Mutating a nanobody against a hemerythrin-like protein from Treponema

Our target is a hemerythrin-like metal-binding protein from Treponema, or possibly one domain of it: MVLYSVSKGISLDDIRKEKKFVEWDSKFEMGIEKIDSQHKKLVELCDGLYKKIMETRADSSSDWHESMKGALKECADYVLVHFRDEETLMKAAGFPALAEHKRSHEMFTKKVVETVKSFSELSITDAIQFVRFLHEWIFTHIAHEDKLFAKPCRDYISERESLGEPFSF

Our starting binder is this nanobody: QVQLQESGGGLVQAGGSLRLSCAASGSSISRYSSGWYRQAPGKLRELVAAILRSGSTTYADSVKGRFTISRDNAKNTVYLQMNSLKAEDTAVYYCNAPDTSGDPDKYYWGQGTQVTVSS

Predicted complex (target, then binder):
């Protein structure tokens, strides 16, 4: 999307040269506690991956792939849990664009799974680029795609609570 | 099964207004959430607005404040009121209703109606 690349992607890369990835901000909150905590956790896992890469660069040991593989798998597994929870909520609420949102999740998941499977063959530069991709994708997805379901799903959850039938993931 | 038919498209000058209609047959529209989507040439189809069974609505940022989705159960129709139209609103507009039987990949779609905004 053209508007996205002008407002977000280039600036984020420039900022990354001198400090960590873009930090969590309450502006990204959707008002759905479980989803918001999962978004925060995903950002934390991505930050953790970057820190682990930087620590590994300082140690020229060839074991950095094994040291990182567990952290990358943890991030990938959490992505899957998070996407399933989002899709469950959108389905329950009857969100009309669930199929398109699910395709976005599937495309990202495919990229993540492929990278995990081939991780031992990545250069450290490739690994850095992948973690930057994860971080940017997550924030872009939250700000543009998840935002669309925020209000309808909040309203659905509130309605269920008022009827004594609280939604459970 | 529900069948959906869009109407109300046409040529309009920038700054103008149109009201699109999505008439449902075969089932009551009140049983479905509905979305309006648009697809411009060479672009992916995008959600413009949605209305859930509860009446809760959401809008894409590009149309928020200019477009209003609504539902008239008596006429079995979902509407998209489009005000302050811009050239970038030019697209084929589609409505949908997701299958309430729980298949997330099954949707009922209309055939689309063309909206062209001239400068």
């Amino acid at each position: 999307m053209v508007l996205y690349s002008v407002s977000k992607g280039i600036s984020l890369d420039d900022i990354r040269k001198e400090k960590k990835f873009v930090e969590w901000d309450s502006k990204f909150e959707m008002g759905i506690e479980k989803i918001d905590s999962q978004h925060k956790k995903l950002v934390e896992l991505c930050d953790g991956l970057y820190k682990k890469i930087m620590e590994t660069r300082a140690d020229s040991s060839s074991d950095w792939h094994e040291s990182m593989k567990g952290a990358l798998k943890e991030c990938a597994d959490y992505v899957l849990v998070h996407f399933r929870d989002e899709e469950t909520l959108m389905k329950a609420a009857g969100f009309p664009a669930l199929a398109e949102h699910k395709r976005s999740h599937e495309m990202f998941t495919k990229k993540v799974v492929e990278t995990v499977k081939s991780f031992s063959e990545l250069s450290i530069t490739d690994a850095i680029q992948f973690v930057r991709f994860l971080h940017e994708w997550i924030f872009t997805h939250i700000a543009h795609e998840d935002k669309l379901f925020a209000k309808p799903c909040r309203d659905y959850i509130s309605e269920r609570e008022s009827l004594g039938e609280p939604f459970s993931f | 099964q529900v069948q959906l038919q869009e109407s109300g498209g046409g040529l309009v000058q920038a700054g103008g207004s149109l009201r699109l209609s999505c008439a449902a047959s075969g089932s009551s529209i009140s049983r479905y959430s509905s979305g309006w989507y648009r697809q411009a040439p060479g672009k992916l189809r995008e959600l413009v607005a949605a209305i859930l069974r509860s009446g809760s609505t959401t809008y894409a940022d590009s149309v928020k404040g200019r477009f209003t989705i609504s539902r008239d159960n008596a006429k079995n129709t979902v509407y998209l009121q489009m005000n302050s139209l811009k050239a970038e609103d030019t697209a084929v507009y589609y409505c949908n209703a997701p299958d309430t039987s729980g298949d997330p990949d099954k949707y009922y779609w209309g055939q689309g109606t063309q909206v062209t905004v001239s400068s």

The site is a target loop, Gly94 to Ala97, with its flanking helices and a helical stretch that includes Lys147, Leu148, Pro152 and Asp155. The nanobody meets it with framework residues and all three binding loops, CDR1 to CDR3. Numbering runs sequentially along each chain, without an antibody scheme.

Every structure and every effect on binding here is computed, and none is measured at the bench. Each mutant is built on, and compared with, the best design so far, which we call the working design.

1. A50L/Y107G is expected to weaken the complex greatly. In the starting binder, Ala50 of CDR2 rests against target Pro96, while Tyr107 of CDR3 hydrogen-bonds to the backbone of target Pro96, Leu98 and Ala99. The mutant cannot be placed reliably. Leucine may crowd the proline, and glycine has no side chain to replace tyrosine's, but we cannot separate the two effects.

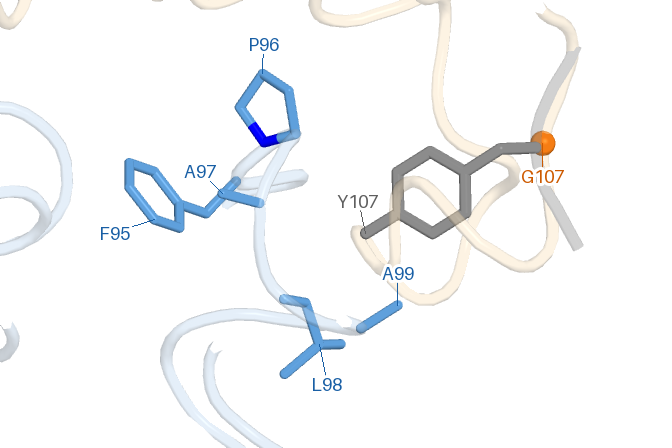
Y107G overlaid on the earlier pose, with the old side chain in gray, the new residue in orange and target Phe95 to Ala99 in blue. Throughout, dashed lines are the polar contacts of just the one model drawn; the description keeps to bonds found in a majority of the models.

2. So, R53H versus the working design: the two are predicted to bind about equally. Arg53 in the binder's CDR2 has no lasting partner, and histidine only grazes target Ala93. Elsewhere, binder Pro104 loses touch with target Leu98, at no evident cost. We keep arginine.

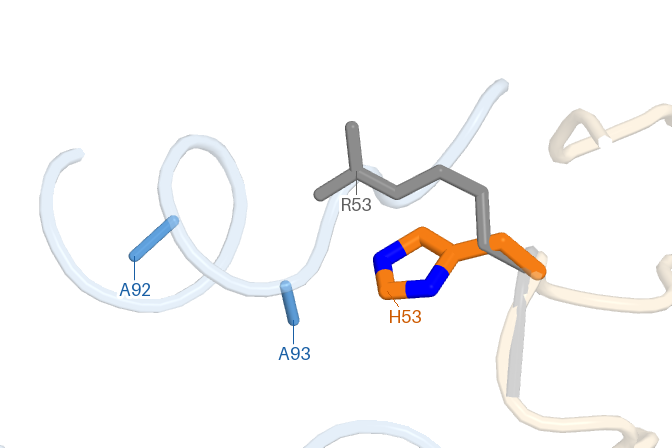
R53H beside target Ala92 and Ala93.

3. Now S56H/Y107K, predicted to bind far more loosely. Binder Ser56, in CDR2, hydrogen-bonds to target Lys151 and Asp155, and Tyr107 lies against target Pro96 and Ala99. With both replaced, no dependable arrangement emerges. Histidine may be too bulky, or the flexible, charged lysine may be a poor substitute for an aromatic ring.

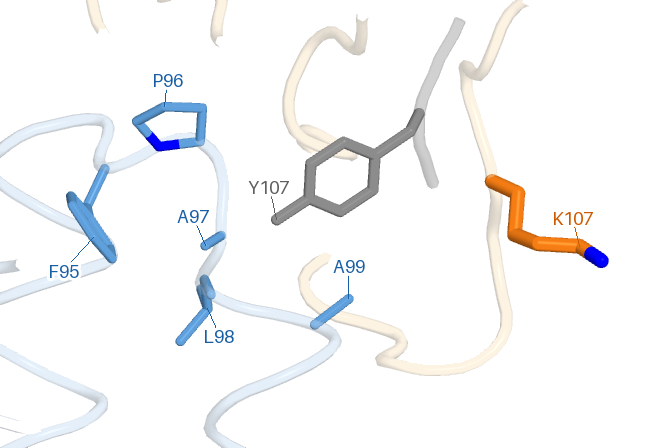
Y107K with target residues Phe95 to Ala99.

4. The modelled interaction of S33P/S56T loses a great deal of strength. Binder Ser33, in CDR1, hydrogen-bonds to the backbone of target Gly94 and touches Pro96. Proline cannot donate such a bond, while threonine adds a methyl group where Ser56 meets target Lys151 and Asp155. Either could be responsible, and the mutant's position on the target is uncertain.

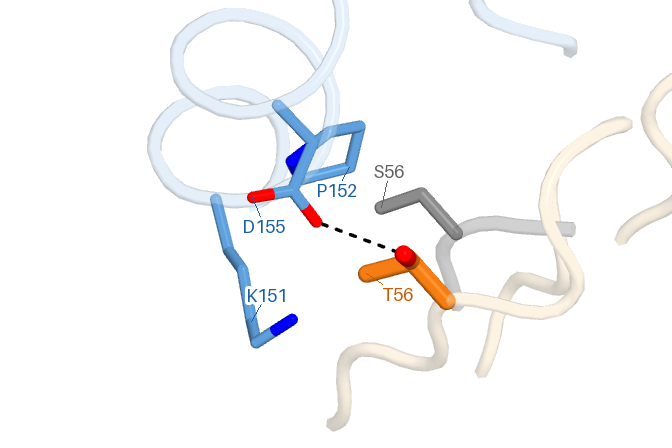
S56T with target Lys151, Pro152 and Asp155.

5. It is Y107W that we assess here, and its computed binding is far weaker. The tyrosine's contacts along the target loop give way to a complex with no settled geometry. Tryptophan is larger and lacks the hydroxyl, which suggests that being aromatic is not enough at this binder position.

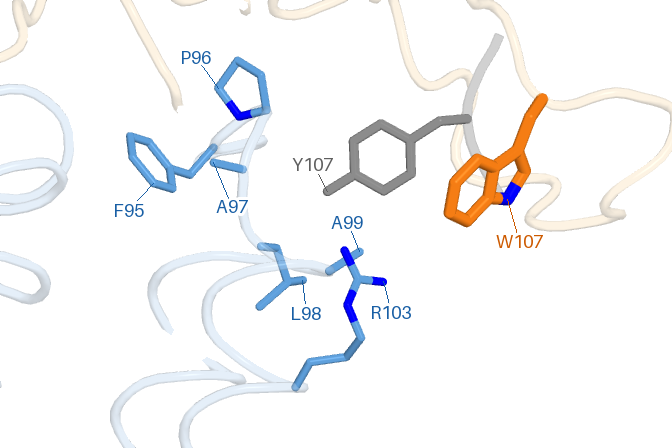
Y107W overlaid on the earlier pose, with target Phe95 to Ala99 and Arg103.

6. Note that T58L/P104Y is expected to weaken the complex severely. Binder Thr58, in CDR2, hydrogen-bonds to the backbone of target Leu148 and sits against Leu148 and Pro152, while Pro104 in CDR3 touches target Leu98. Leucine removes a hydroxyl, and tyrosine trades a rigid residue for a bulky one. Without a trustworthy structure, we cannot divide the blame.

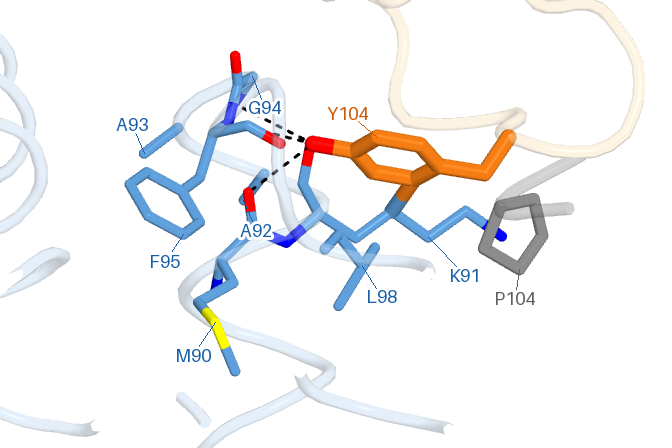
P104Y with target Met90 to Phe95 and Leu98.

7. So, D103P versus the working design: the mutant is predicted to bind tighter. Neither aspartate nor proline at this CDR3 position holds on to the target, and binder Tyr107 even loses its hydrogen bond to the backbone of target Pro96. The contacts do not explain the gain, although proline may stiffen CDR3 in a useful shape. We carry D103P forward.

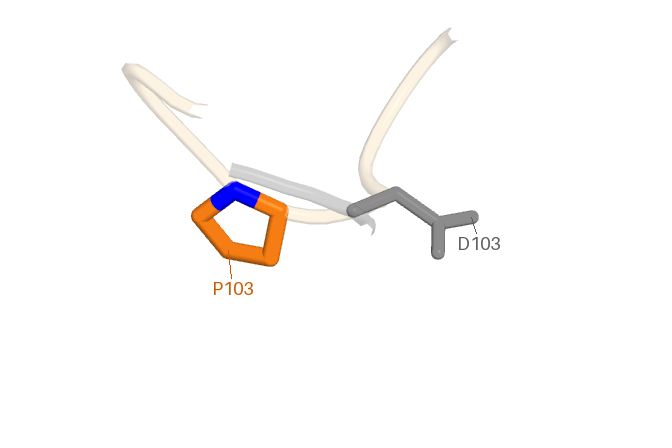
D103P, with the earlier binder overlaid on the mutant's pose and no target residue near enough to draw.

8. Next is S56A, computed to be far looser than the working design. Alanine lacks the hydroxyl that serine offers to target Lys151 and Asp155, and the nanobody no longer finds a well-defined position. Since only an oxygen is removed, we can infer that those hydrogen bonds matter a great deal.

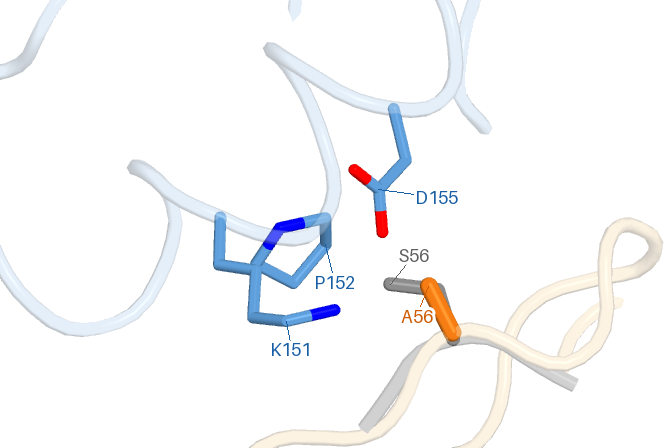
S56A beside target Lys151, Pro152 and Asp155.

9. The predicted interaction of L52F loses much of its strength. In the working design, Leu52 of CDR2 nestles against target Pro96 and Pro152. With phenylalanine, the placement becomes unreliable. Both side chains are hydrophobic, so shape is the likely problem: a broad, rigid ring may not fit between these prolines.

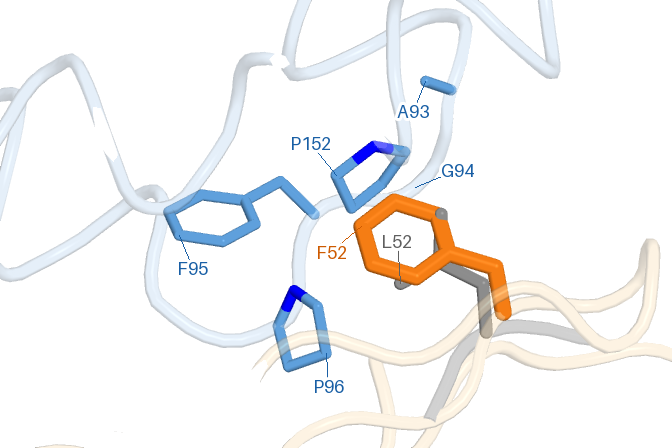
L52F with target Ala93 to Pro96 and Pro152.

10. Here we assess S34G, and its modelled binding is far weaker. This CDR1 position only brushes target Pro96, before and after. However, binder Ser33 and Pro98 both lose their packing against that proline. Glycine may loosen the backbone that positions nearby residues.

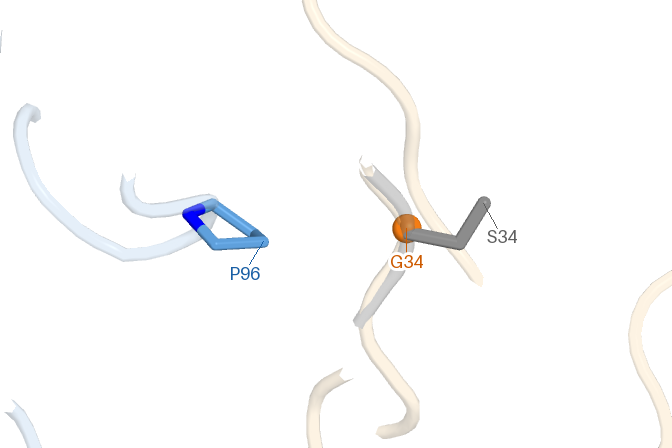
S34G beside target Pro96.

11. G35D is expected to weaken the complex sharply. Binder Gly35, also in CDR1, lies just within reach of target Pro96, and the aspartate mutant has no clear way of sitting on the target. Plausibly there is little room here, and burying a charge beside a proline ring would be costly.

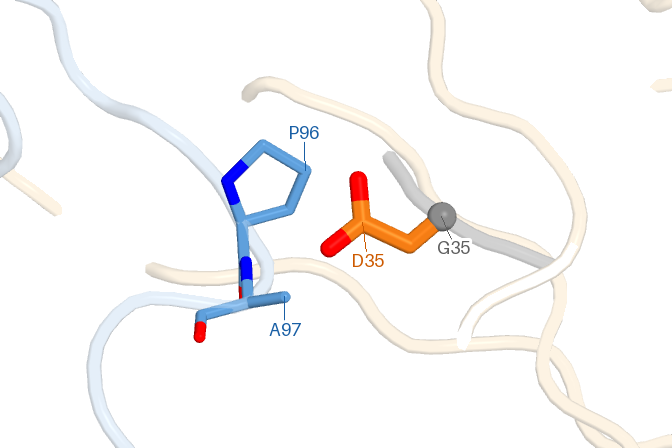
G35D overlaid on the earlier pose, with target Pro96 and Ala97.

12. So, L52M versus the working design: the prediction is tighter binding. Where leucine meets target Pro96 and Pro152, methionine reaches Ala93, Phe95 and Pro152. Its unbranched, flexible chain probably follows this hydrophobic surface better than either leucine or phenylalanine. L52M joins D103P in the working design.

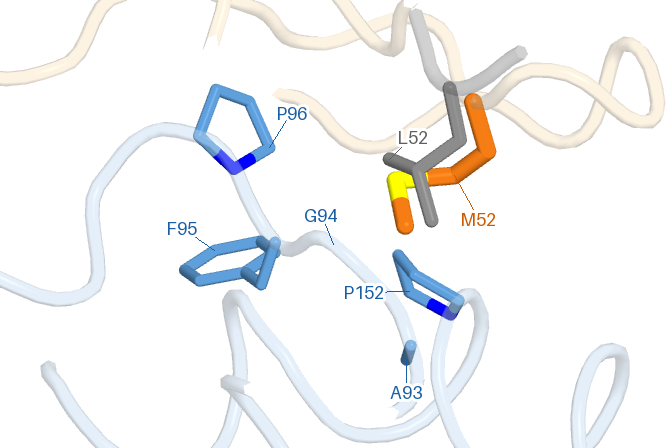
L52M with target Ala93 to Pro96 and Pro152.

13. Now P98V/P104R, predicted to be tighter than the working design. In CDR3, valine keeps the packing that proline makes against target Pro96. Binder Pro104 by now has no persistent contact, and neither does the arginine. The new contacts come from binder Thr100, which hydrogen-bonds to target Lys91 and rests against it. CDR3 may have shifted, though we cannot credit either mutation alone. Both go forward.

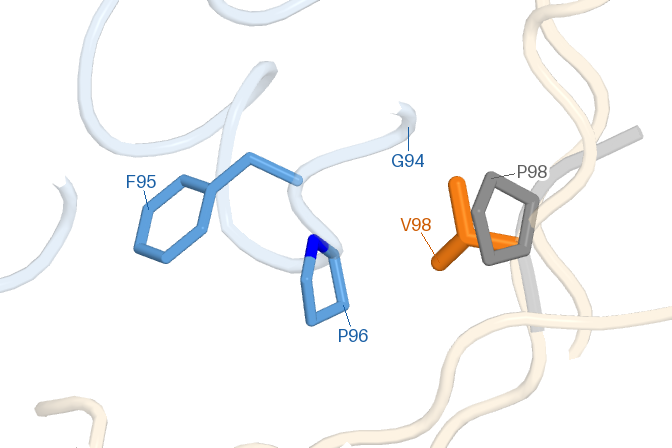
P98V with target Gly94, Phe95 and Pro96.

14. The modelled interaction of S34N keeps about the strength of the working design. Asparagine, like serine, makes only glancing contact with target Pro96. Together with S34G, this suggests that the position tolerates another modest polar side chain better than having none. Serine stays.

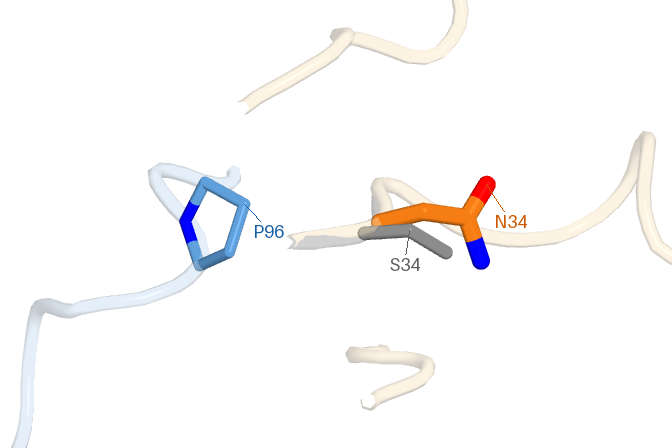
S34N beside target Pro96.

15. We turn to T58H, and its computed binding is far weaker. Histidine still touches target Pro152, but loses threonine's packing and hydrogen bond with Leu148. Binder Leu47 also parts from target Leu148, and binder Met52 from target Gly94. Binder Lys64 is no longer close to the like-charged target Lys147, but that relief apparently cannot compensate. The ring may be pushing this edge of the interface open.

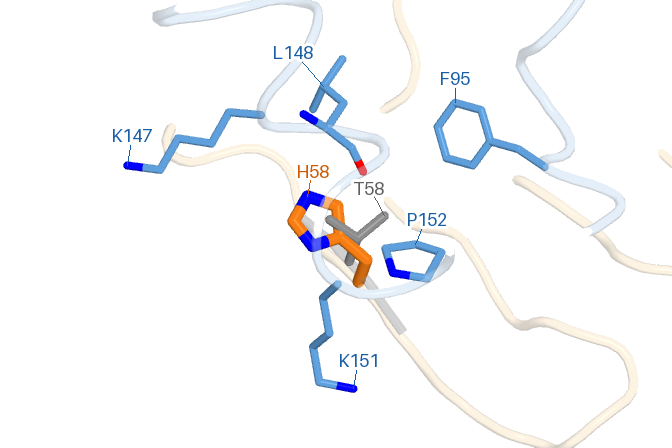
T58H with target Phe95, Lys147, Leu148, Lys151 and Pro152.

16. Note that N96D/Y107F is expected to weaken the complex greatly. In the binder's CDR3, Asn96 hydrogen-bonds to the backbone of target Pro96, and Tyr107 to that of target Ala99. The mutant yields no convincing structure for the complex. Each mutation removes a hydrogen-bond donor and aspartate adds a charge, so either or both may be at fault.

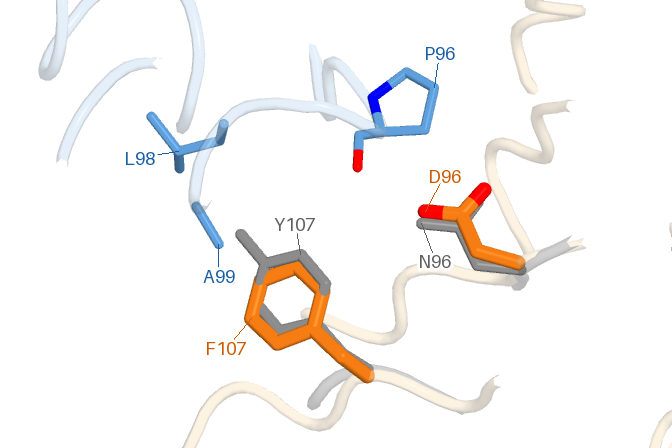
N96D/Y107F overlaid on the earlier pose, with target Pro96, Leu98 and Ala99.

17. So, T58I/D105M versus the working design: predicted binding is far weaker. The binder gives up Thr58's hydrogen bond to target Leu148 and the salt bridge from Asp105, in CDR3, to target Lys91. It adopts a different pose, with Ile58 against target His144, Glu145 and Leu148, and Met105 against target Phe21, Val22, Glu136 and Phe139. These contacts, including a backbone hydrogen bond with Phe21, seem a poor exchange for the previous arrangement.

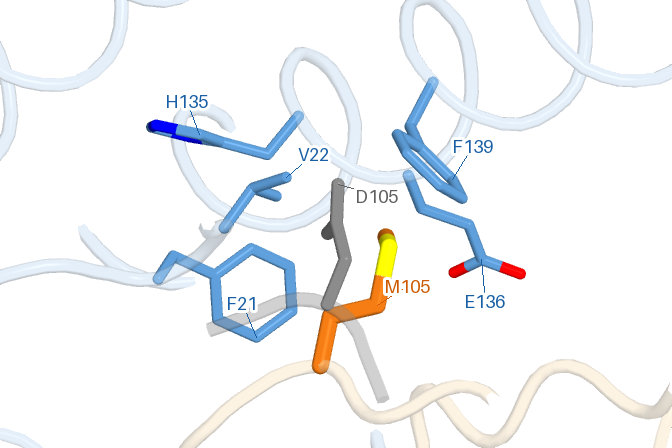
D105M, with the earlier binder overlaid on the mutant's pose, near target Phe21, Val22, His135, Glu136 and Phe139.

18. Consider M52R, computed to be far looser than the working design. Binder Met52 at this stage contacts target Ala93, Gly94, Phe95, Pro96 and Pro152, whereas the arginine mutant cannot be positioned with any certainty. Arginine is flexible too, but it is longer, and its charge probably finds no partner in this nonpolar patch.

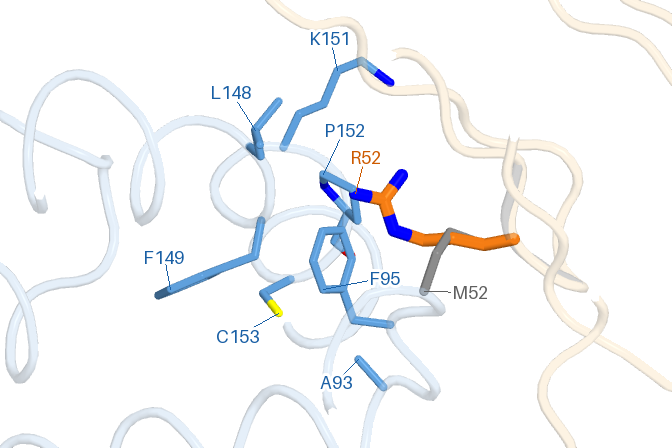
M52R overlaid on the earlier pose, with target residues including Ala93, Phe95, Leu148 and Pro152.

The best design overall carries L52M/P98V/D103P/P104R. It is predicted to bind far better than the starting nanobody, and its interface is modelled with confidence.

Here is its sequence: QVQLQESGGGLVQAGGSLRLSCAASGSSISRYSSGWYRQAPGKLRELVAAIMRSGSTTYADSVKGRFTISRDNAKNTVYLQMNSLKAEDTAVYYCNAVDTSGPRDKYYWGQGTQVTVSS

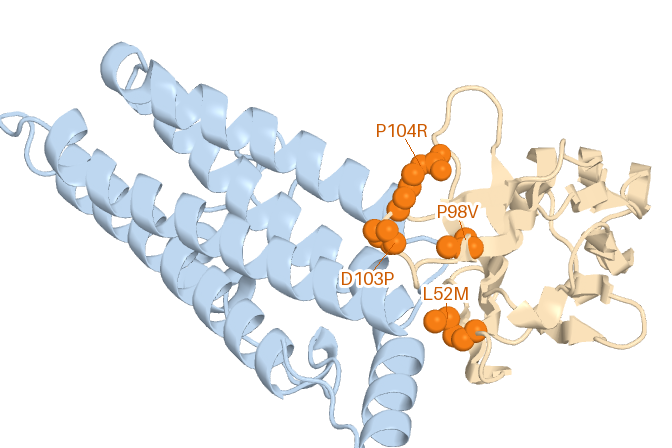
The whole final complex, with the target in pale blue, the binder in pale orange and the mutated side chains as orange spheres.

What, then, does this target want? The predictions favor a binder that closely surrounds target Pro96, here with Ser33, Ala50, Met52 and Val98. At binder position 52 they prefer a flexible hydrophobic side chain that also reaches target Phe95 and Pro152.

Around that core, they favor hydrogen bonds to the target's backbone, supplied by binder Ser33, Tyr37, Thr58, Asn96 and Tyr107. Single mutations support small hydroxyl-bearing residues at 58 and at 56, which faces target Lys151 and Asp155, and tyrosine over tryptophan at 107. The final model also pairs binder Asp61 with target Lys147, and binder Thr100, Gly102 and Asp105 with target Lys91, though none of these is tested alone. Proline at binder position 103 is favored without any steady contact, perhaps by shaping CDR3.

The predictions argue against phenylalanine or arginine at binder position 52, glycine at 34, aspartate at 35, and losing the hydroxyl at 56 or 58. They favor a snug nonpolar center with the surrounding hydrogen bonds kept in place.